Substitutions in an antibody Fv against the lichenan PTS IIA component

The target is the PTS system lichenan oligosaccharide-specific IIA component (Lac family) from Bacillaceae.

Target sequence: MGLSRGEQMETAEQLAFQLILHSGNGRSLAMEALLLAKEKKWDEAEQKLEEANQELIEAHSIQAGLLTNEAKGEKVSISLLFIHAQDHLMNAITVKELCEEILQLWKHLGEVSSS

Starting Fv, with VH and VL each numbered sequentially from its first residue: VH: EVQLVQSGAEVKKPGESLKISCKGSGYLFTLGYIGWVRQMPGKGLEWMGIIFLDDSDIRYSPSFQGQVTISADKSITTAYLQWSSLKASDTAMYYCARLRVIIIKAEIYWGQGTLVTVSS VL: DIVMTQTPLSSPVTLGQPASISCRSSQSLLHNNGYNYLSWLQQRPGQPPRLLIYKASNRFSGVPDRFSGSGAGTDFTLKISRVEAEDVGVYYCMQDLLFPYTFGGGTKVEIK

Here is the predicted structure of the unmutated complex.
């Protein structure tokens, strides 16, 4: 029965959707960290950034799997969707890195204001 | 504080068009996706589709593809569900929702629901 | 689409007695990260659904500890150790691994 093999092998469409979803989660969590930082909730903001990083690790793992399959010569029928998913991942990584820097800036400004 | 507030109940006749809304407050609406869930009278729940708010990427469940239109206006933090021609079988409660399940936790927000009644 | 099959359809229960609801998926809900993406929701009469359990066994914030989830792969269970009056409603399992996310048919829990 091909169902068992098909059920164990994730489709390229399923993997691309998961890539987009985990990238979106990473991006939104990073932006939420900034909202918390604006309220000077530093520990909660840093926790949100760590959650964002975990989602981006998941997204990267999915992307690496897709690239490995193409290197083996497997056809991937989702190349347009993959391009879209790649944009989500790169955007999310950039946003997360900038949010980390902005968080540190606001922490520094908060220390100056209270001293 | 994050809230999803939906437009009010609708009573319509078959063949009429309808557009219902889901307005988000706070950061929720501009960060992530909003989805629509249908509940027919006395029946279970069905995801209809989702829209990612930052690039307007839309994913429909197959049984709803071509049956409804999901859209959003980010400038007024509002998502929409729209029919061009209602049927009696569209009578249902419609929820907008955001579910985010991540490694260490989950977050979920539901609108209060919009009852749509389609009868001749 | 991942089909979710939920049993029983109705679970009348005497107050203080346990309840158990079963959910089976048409394919594994196990993600490569090792978690099963299965949620349990409760819908009280006249209300929107609320989340009880996520990732098969994690109680959502504010959910009483009489609710527990278990299972993996394709077979999952929600247990209520001692049913209380406020537990009346319809319970749904939902897979949130792959869109379209899909629900089980629901289990109505009611007091005998």
């Amino acid at each position: 029965m091909g169902l068992s093999r098909g059920e164990q092998m994730e489709t390229a469409e399923q993997l691309a959707f998961q890539l987009i979803l985990h990238s979106g989660n990473g991006r939104s969590l990073a932006m939420e960290a900034l909202l918390l930082a604006k309220e000077k909730k530093w520990d909660e903001a840093e926790q949100k950034l760590e959650e964002a990083n975990q989602e981006l690790i998941e997204a990267h793992s999915i992307q690496a799997g897709l690239l490995t399959n193409e290197a083996k010569g497997e056809k991937v029928s989702i190349s347009l969707l993959f391009i879209h998913a790649q944009d989500h991942l790169m955007n999310a990584i950039t946003v997360k890195e900038l949010c980390e820097e902005i968080l540190q800036l606001w922490k520094h400004l908060g220390e100056v204001s209270s001293s | 504080e994050v809230q999803l507030v939906q437009s009010g109940a609708e009573v319509k006749k078959p063949g009429e068009s309808l557009k219902i809304s889901c307005k988000g407050s706070g950061y929720l609406f501009t960060l992530g996706y909003i989805g629509w869930v249908r509940q027919m009278p006395g029946k279970g729940l069905e995801w209809m589709g989702i829209i990612f708010l930052d690039d307007s990427d839309i994913r429909y469940s197959p049984s709803f593809q071509g049956q409804v239109t999901i859209s959003a206006d980010k400038s007024i933090t509002t998502a929409y569900l729209q029919w061009s021609s209602l049927k009696a079988s569209d009578t249902a409660m419609y929820y907008c929702a955001r579910l985010r399940v991540i490694i260490i936790k989950a977050e979920i927000y539901w609108g209060q629901g919009t009852l749509v009644t389609v009868s001749s | 689409d991942i089909v979710m099959t939920q049993t029983p359809l109705s679970s009348p229960v005497t107050l203080g007695q346990p309840a158990s609801i079963s959910c089976r998926s048409s394919q594994s809900l196990l993600h490569n990260n090792g978690y099963n993406y299965l949620s349990w929701l409760q819908q009280r009469p006249g209300q929107p659904p609320r989340l009880l359990i996520y990732k098969a066994s994690n109680r959502f914030s504010g959910v009483p500890d009489r609710f527990s989830g278990s299972g993996a792969g394709t077979d999952f269970t929600l247990k209520i150790s001692r049913v209380e009056a406020e537990d009346v409603g319809v319970y749904y399992c939902m897979q949130d691994l792959l869109f379209p996310y899909t629900f089980g048919g629901g289990t109505k829990v009611e007091i005998k």

All structures and binding outcomes here are computational predictions, and none comes from an assay.

Problem 1. VH Arg100 forms a salt bridge with target Glu32, hydrogen-bonds to Ser28 and rests on Asn25 and Leu29, close to the like charge of Lys48. VH Ile102 touches target Asn25, Leu29, Glu51 and Glu55, and VL Phe99 lies against target Phe17. What does VH R100Y/I102T with VL F99L do to the strength of the complex?

Solution. It is predicted to weaken it, so the starting design remains the running best. The candidate has no reliable pose from which to read contacts. Tyrosine cannot replace arginine's charge, which is a plausible cause, but the effects of the three substitutions cannot be separated.

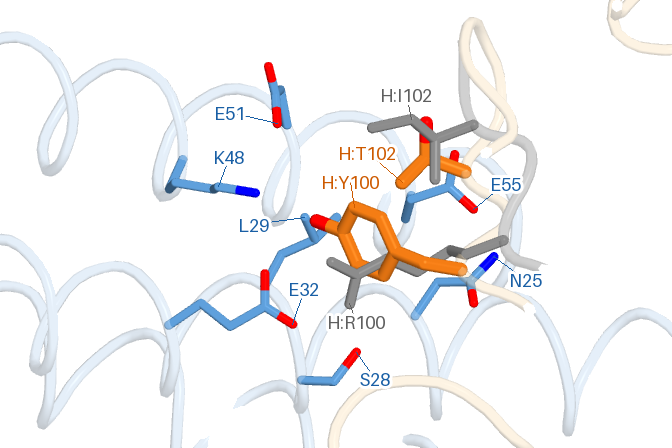
VH R100Y/I102T is laid onto the earlier design's pose, with old side chains in gray, new ones in orange and target residues, including Asn25, Leu29, Glu32 and Glu55, in blue. Dashes in these pictures mark polar contacts in a single prediction; the discussion ignores those that don't recur across predictions.

Problem 2. VL Phe99, in CDR-L3, makes an aromatic contact with target Phe17. Would VL F99R tighten or loosen the grip on the target?

Solution. Likely neither: predicted binding is about the same, and the substitution is not kept. Arginine still lies against target Phe17 and adds a backbone hydrogen bond to Gln14, while VH gains some contacts and loses others. Its long side chain may stand in adequately for the ring.

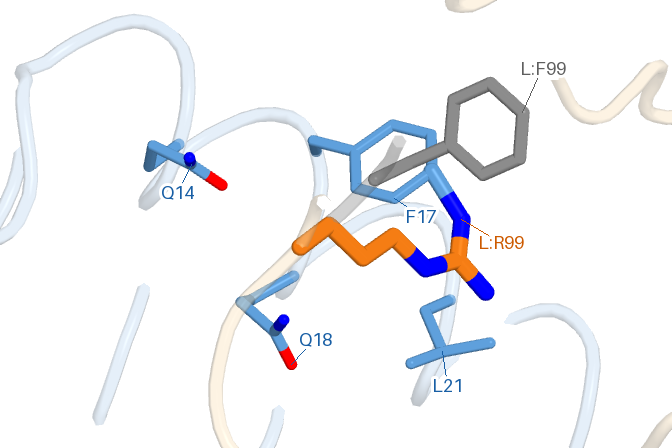
VL F99R is shown with target Gln14, Phe17, Gln18 and Leu21.

Problem 3. VL Tyr101, also in CDR-L3, only grazes target Phe17 and Leu21. If VL Y101T is introduced, what happens to binding?

Solution. Predicted binding decreases, and tyrosine stays. The candidate cannot be placed with confidence, and the faint original contacts do not explain the loss. The ring may support neighboring loops in a way that the smaller threonine cannot.

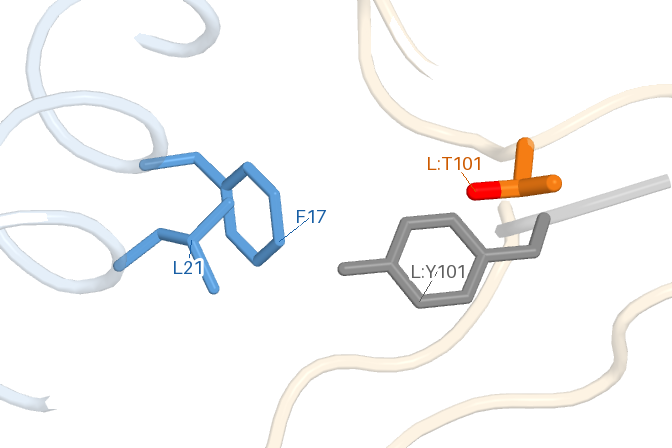
VL Y101T is shown with target Phe17 and Leu21.

Problem 4. VH Arg100 pairs with target Glu32, VL Leu98 touches target Gln14 and Gln18, and VL Phe99 meets target Phe17. Does VH R100K with VL L98I/F99N improve binding, or is it a liability?

Solution. It is a predicted liability and is set aside, with no dependable pose. Lysine keeps the positive charge but lacks arginine's flat guanidinium group, which can donate hydrogen bonds in several directions. That may matter here, although either VL substitution could also be responsible.

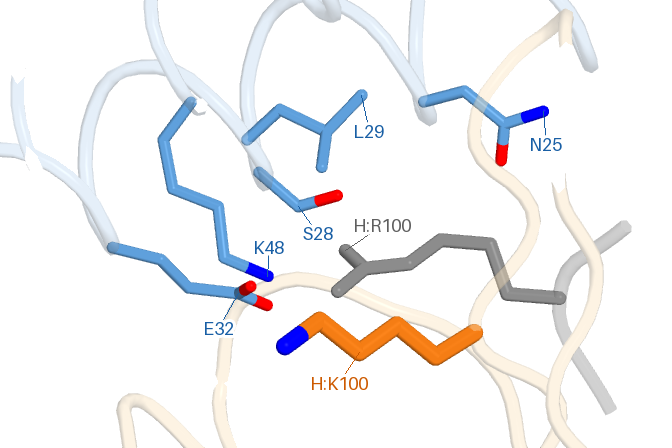
VH R100K is laid onto the earlier design's pose beside target Asn25, Ser28, Leu29, Glu32 and Lys48.

Problem 5. VH Ile102, in CDR-H3, sits among target Asn25, Leu29, Glu51 and Glu55. What does VH I102N do to the strength of the complex?

Solution. Nothing notable is predicted, and the running best is unchanged. The candidate's placement is uncertain, so the asparagine's contacts are unknown. This patch of the target is mostly polar, which may be why a polar side chain seems tolerated.

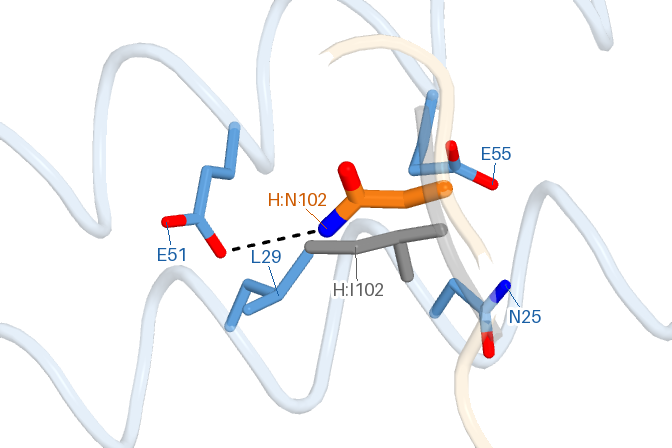
VH I102N is shown with target Asn25, Leu29, Glu51 and Glu55.

Problem 6. From CDR-H3, VH Arg100 reaches target Ser28 with a hydrogen bond and Glu32 with a salt bridge. Would VH R100N alone tighten or loosen the grip?

Solution. It loosens the modelled grip, so arginine stays. No trustworthy pose emerges, but this time the loss belongs to a single position. Asparagine is short and neutral, and the tyrosine and lysine candidates also fit the inference that the site needs arginine's combination of reach, charge and hydrogen bonding.

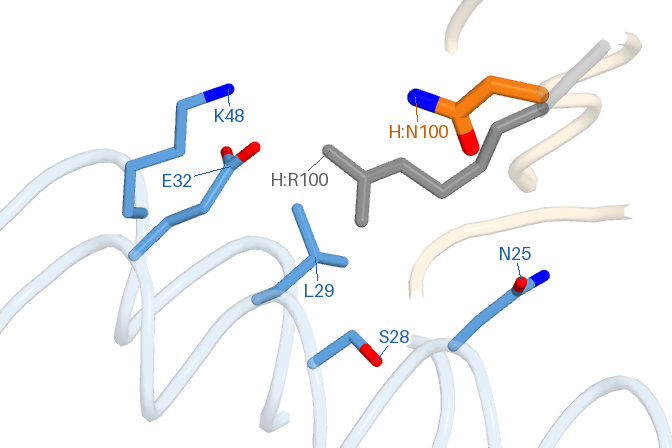
VH R100N is shown with target Asn25, Ser28, Leu29, Glu32 and Lys48.

Problem 7. VH Gly32, in CDR-H1, has only a glancing contact with target Ser28. Suppose VH G32I is introduced: what happens to binding?

Solution. Predicted binding increases greatly, and this candidate becomes the running best. The isoleucine settles against target Gly24. A glycine in a helix leaves a shallow hollow on its surface, and a branched nonpolar side chain probably fills space that was empty before. The gain comes even though VH Phe52 loses contact with target Leu21, and VL Leu98 with target Gln18.

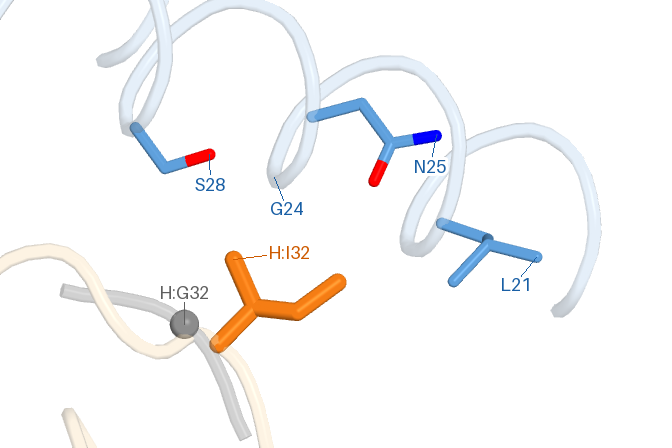
VH G32I is shown with target Leu21, Gly24, Asn25 and Ser28.

Problem 8. VH Tyr33 in CDR-H1 rests on target Leu21, VH Asp57 in CDR-H2 just brushes target His84, and VH Ile104 in CDR-H3 contacts target Glu51. Does VH Y33W/D57F/I104K improve binding, or is it a liability?

Solution. It improves predicted binding, and all three substitutions join the running best. VH Trp33 covers target Phe17, Ile20 and Leu21, while VH Phe57 meets target Phe17, Ile20 and Leu81. VH Lys104 hardly reaches target Gln54, and VH Ile103 lets go of target Glu58. Fuller burial of a hydrophobic patch by the aromatic rings is the likely reason, though no single substitution can be credited.

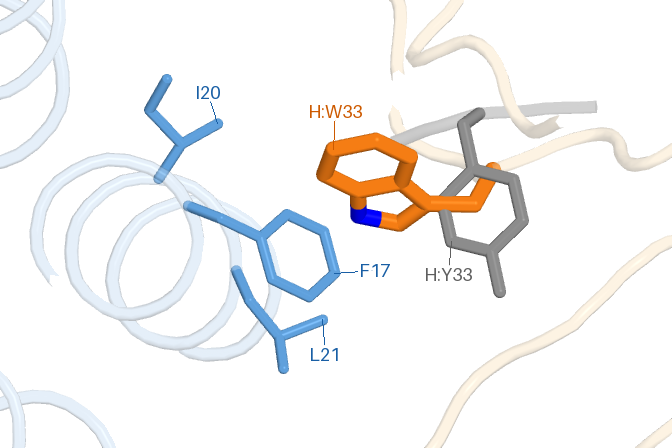
VH Y33W is shown with target Phe17, Ile20 and Leu21.

Problem 9. In the running best, VH Leu31 lies against target Arg27 and Ser28, and VH Phe57 against target Phe17, Ile20 and Leu81. VH Ile103 touches target Gln54 and Glu55, with a backbone hydrogen bond to the latter. What does VH L31A/F57L/I103G do to the strength of the complex?

Solution. It weakens the modelled complex and is not carried forward. VH Ala31 now touches target Gly24, VH Leu57 retains only target Leu81, and VH Gly103 keeps just the backbone bond. The pose shifts, and VL Phe99 parts from target Phe17. Every side chain involved gets smaller, so lost packing is a reasonable explanation, with each position's share unknown.

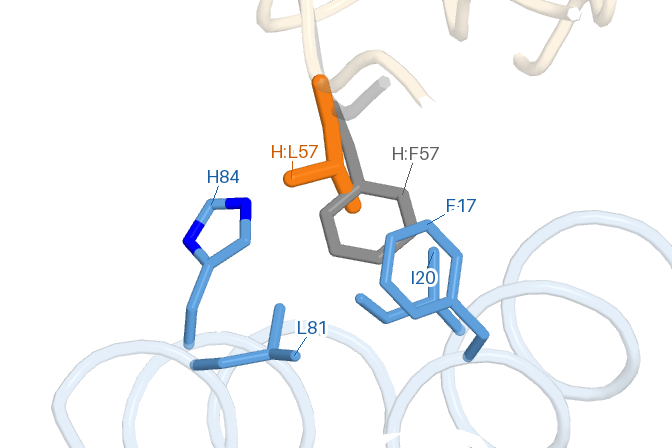
VH F57L is shown with target Phe17, Ile20, Leu81 and His84.

Problem 10. The ring of VH Phe57 spans target Phe17, Ile20 and Leu81. Would VH F57T tighten or loosen the grip?

Solution. It is expected to loosen it, and phenylalanine stays. Threonine touches target Ile20 and His84 and hydrogen-bonds to the histidine, but no longer reaches Phe17 or Leu81. The new bond apparently does not repay the lost nonpolar contact. This agrees with the reduced coverage by leucine at the same position.

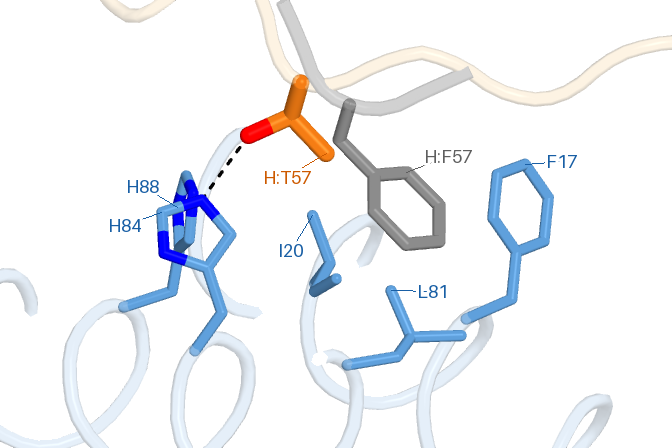
VH F57T is shown with target Phe17, Ile20, Leu81, His84 and His88.

Problem 11. VH Ile102 now contacts target Asn25, Leu29 and Glu55. If VH I102T is introduced by itself, what happens to binding?

Solution. Computed binding increases, giving a new running best. Threonine keeps target Asn25 and Glu55 and gives up Leu29, with no new hydrogen bond, so the contacts alone do not explain the gain. It may suit these polar neighbors while preserving isoleucine's branching near the backbone, which asparagine lacks. The same substitution appears in the first candidate, suggesting that its companions caused that loss, although the surrounding design differs.

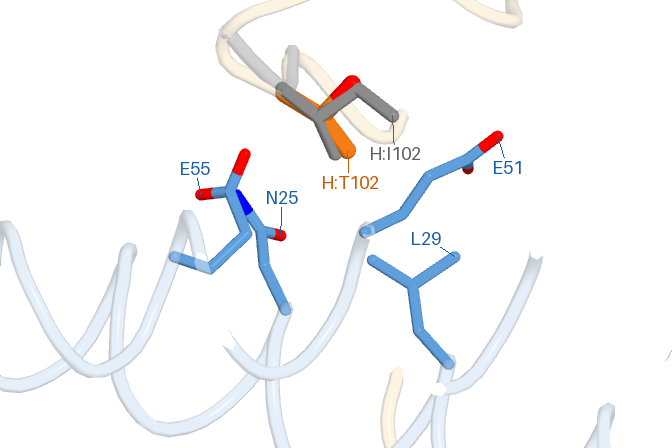
VH I102T is shown with target Asn25, Leu29, Glu51 and Glu55.

Problem 12. VH Leu28, in CDR-H1, has no lasting contact with the target. Does VH L28M improve binding, or is it a liability?

Solution. Neither; it is predicted to be neutral and is not kept. Methionine finds no consistent partner either. Elsewhere, VH Arg100 gains contact with target Asn25, and VH Ile103 loses target Gln54. Exchanging similar nonpolar residues outside the contact surface probably changes little.

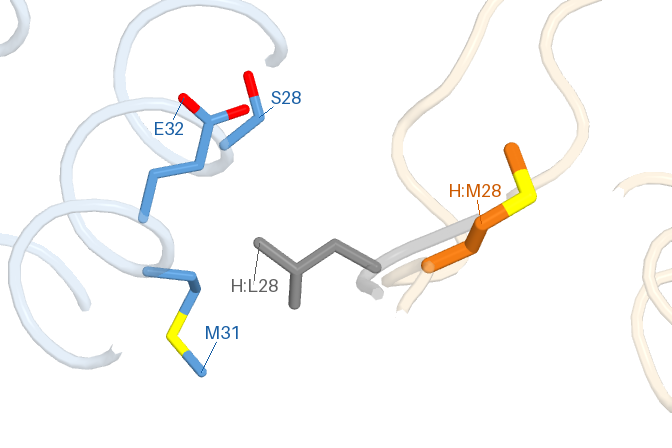
VH L28M is shown with target Ser28, Met31 and Glu32.

Problem 13. VH Leu31, in CDR-H1, leans on target Arg27 and Ser28. What does VH L31D do to the strength of the complex?

Solution. Nothing notable happens in the prediction, so leucine stays. Aspartate keeps these contacts and adds a salt bridge with target Arg27. The cost of stripping water from the charged groups may cancel their attraction, as often happens at protein surfaces.

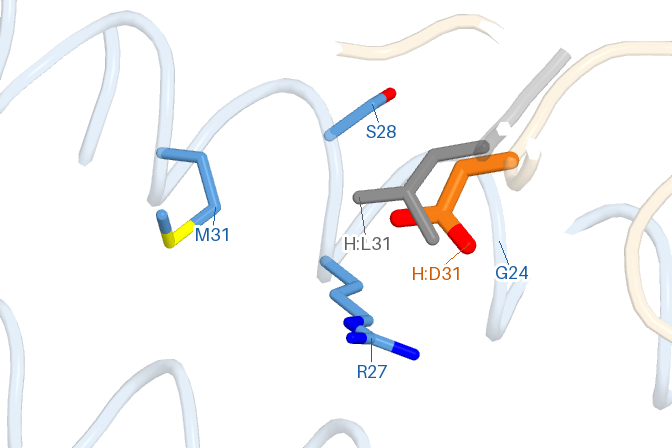
VH L31D is shown with target Gly24, Arg27, Ser28 and Met31.

Problem 14. VH Phe52, in CDR-H2, sits against target Ile20 and His88. Would VH F52I tighten or loosen the grip?

Solution. Probably neither, since computed binding is about level, and the running best stands. Isoleucine only skims target Ile20, and VH Asp55 loses its packing against target His84. Gains elsewhere may compensate: VH Leu31 reaches target Gly24, VH Arg98 forms a salt bridge with target Glu32, and VH Ile103 touches target Glu58.

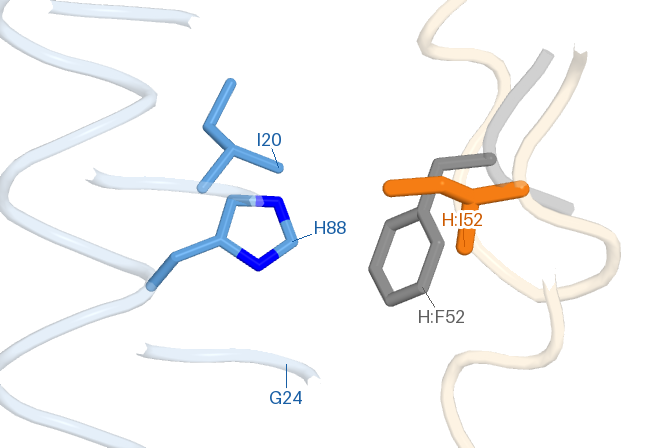
VH F52I is shown with target Ile20, Gly24 and His88.

Problem 15. VH Arg59, in CDR-H2, lies along target Glu13 and Phe17, with a salt bridge to Glu13 and a hydrogen bond to Gln14. With VH R59L introduced, what happens to binding?

Solution. Predicted binding stays put, and arginine is retained. Leucine gives up the polar bonds but touches target Met9 as well as Glu13 and Phe17, and VL Phe99 gains a backbone hydrogen bond to target Gln14. The new contacts seem to be a roughly even trade for the old.

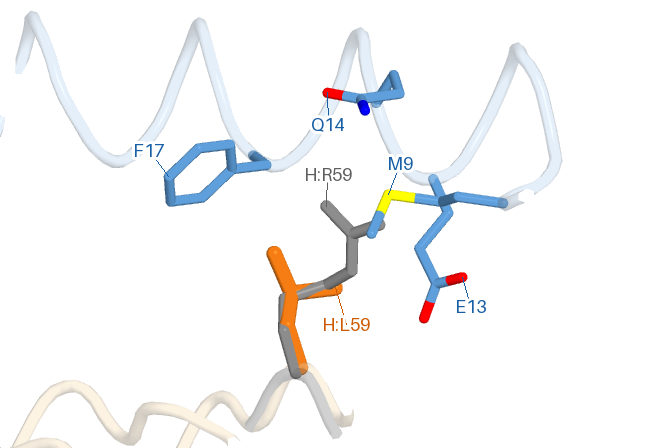
VH R59L is shown with target Met9, Glu13, Gln14 and Phe17.

The best design overall is the candidate from Problem 11, carrying VH G32I/Y33W/D57F/I102T/I104K with VL unchanged. It is predicted to bind far better than the start, and its interface is modelled with moderate confidence.

Final sequence: VH: EVQLVQSGAEVKKPGESLKISCKGSGYLFTLIWIGWVRQMPGKGLEWMGIIFLDDSFIRYSPSFQGQVTISADKSITTAYLQWSSLKASDTAMYYCARLRVTIKKAEIYWGQGTLVTVSS VL: DIVMTQTPLSSPVTLGQPASISCRSSQSLLHNNGYNYLSWLQQRPGQPPRLLIYKASNRFSGVPDRFSGSGAGTDFTLKISRVEAEDVGVYYCMQDLLFPYTFGGGTKVEIK

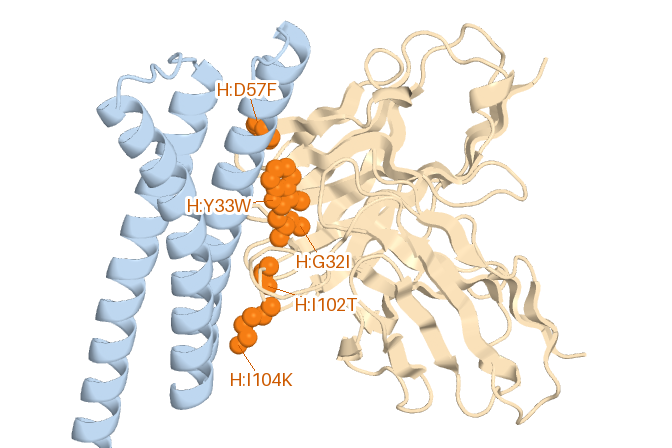
The whole final complex is shown with the target in pale blue, the binder in pale orange and the side chains that differ from the start as orange spheres.

Against this target, the predictions favor a binder that covers the hydrophobic helical surface at Phe17, Ile20, Leu21 and Leu81 with large nonpolar side chains. VH Trp33 and Phe57 do this, supported by VH Ile50, VH Phe52 and VL Phe99, and the case for an aromatic ring is most direct at VH 57. The largest predicted gain comes from isoleucine in place of glycine at VH 32, opposite target Gly24, although that contact is not among the steady ones in the final model.

On the more polar side of the site, the predictions favor arginine at VH 100 for target Ser28 and Glu32, and a small polar threonine at VH 102 beside target Asn25 and Glu55. VH Val101 and Ile103 add backbone hydrogen bonds to target Asn25 and Glu55 respectively, and VH Asp55, which no candidate varies, bonds to target His84 and His88.

VH 28, 31, 52 and 59 and VL 99 each tolerate the substitution tested alone there, and an added salt bridge or hydrogen bond does not by itself bring better predicted binding. The predictions argue against replacing VH Arg100, shrinking VH Phe57, trimming several packing side chains at once, or cutting VL Tyr101 down to threonine, however slight its contact with the target appears.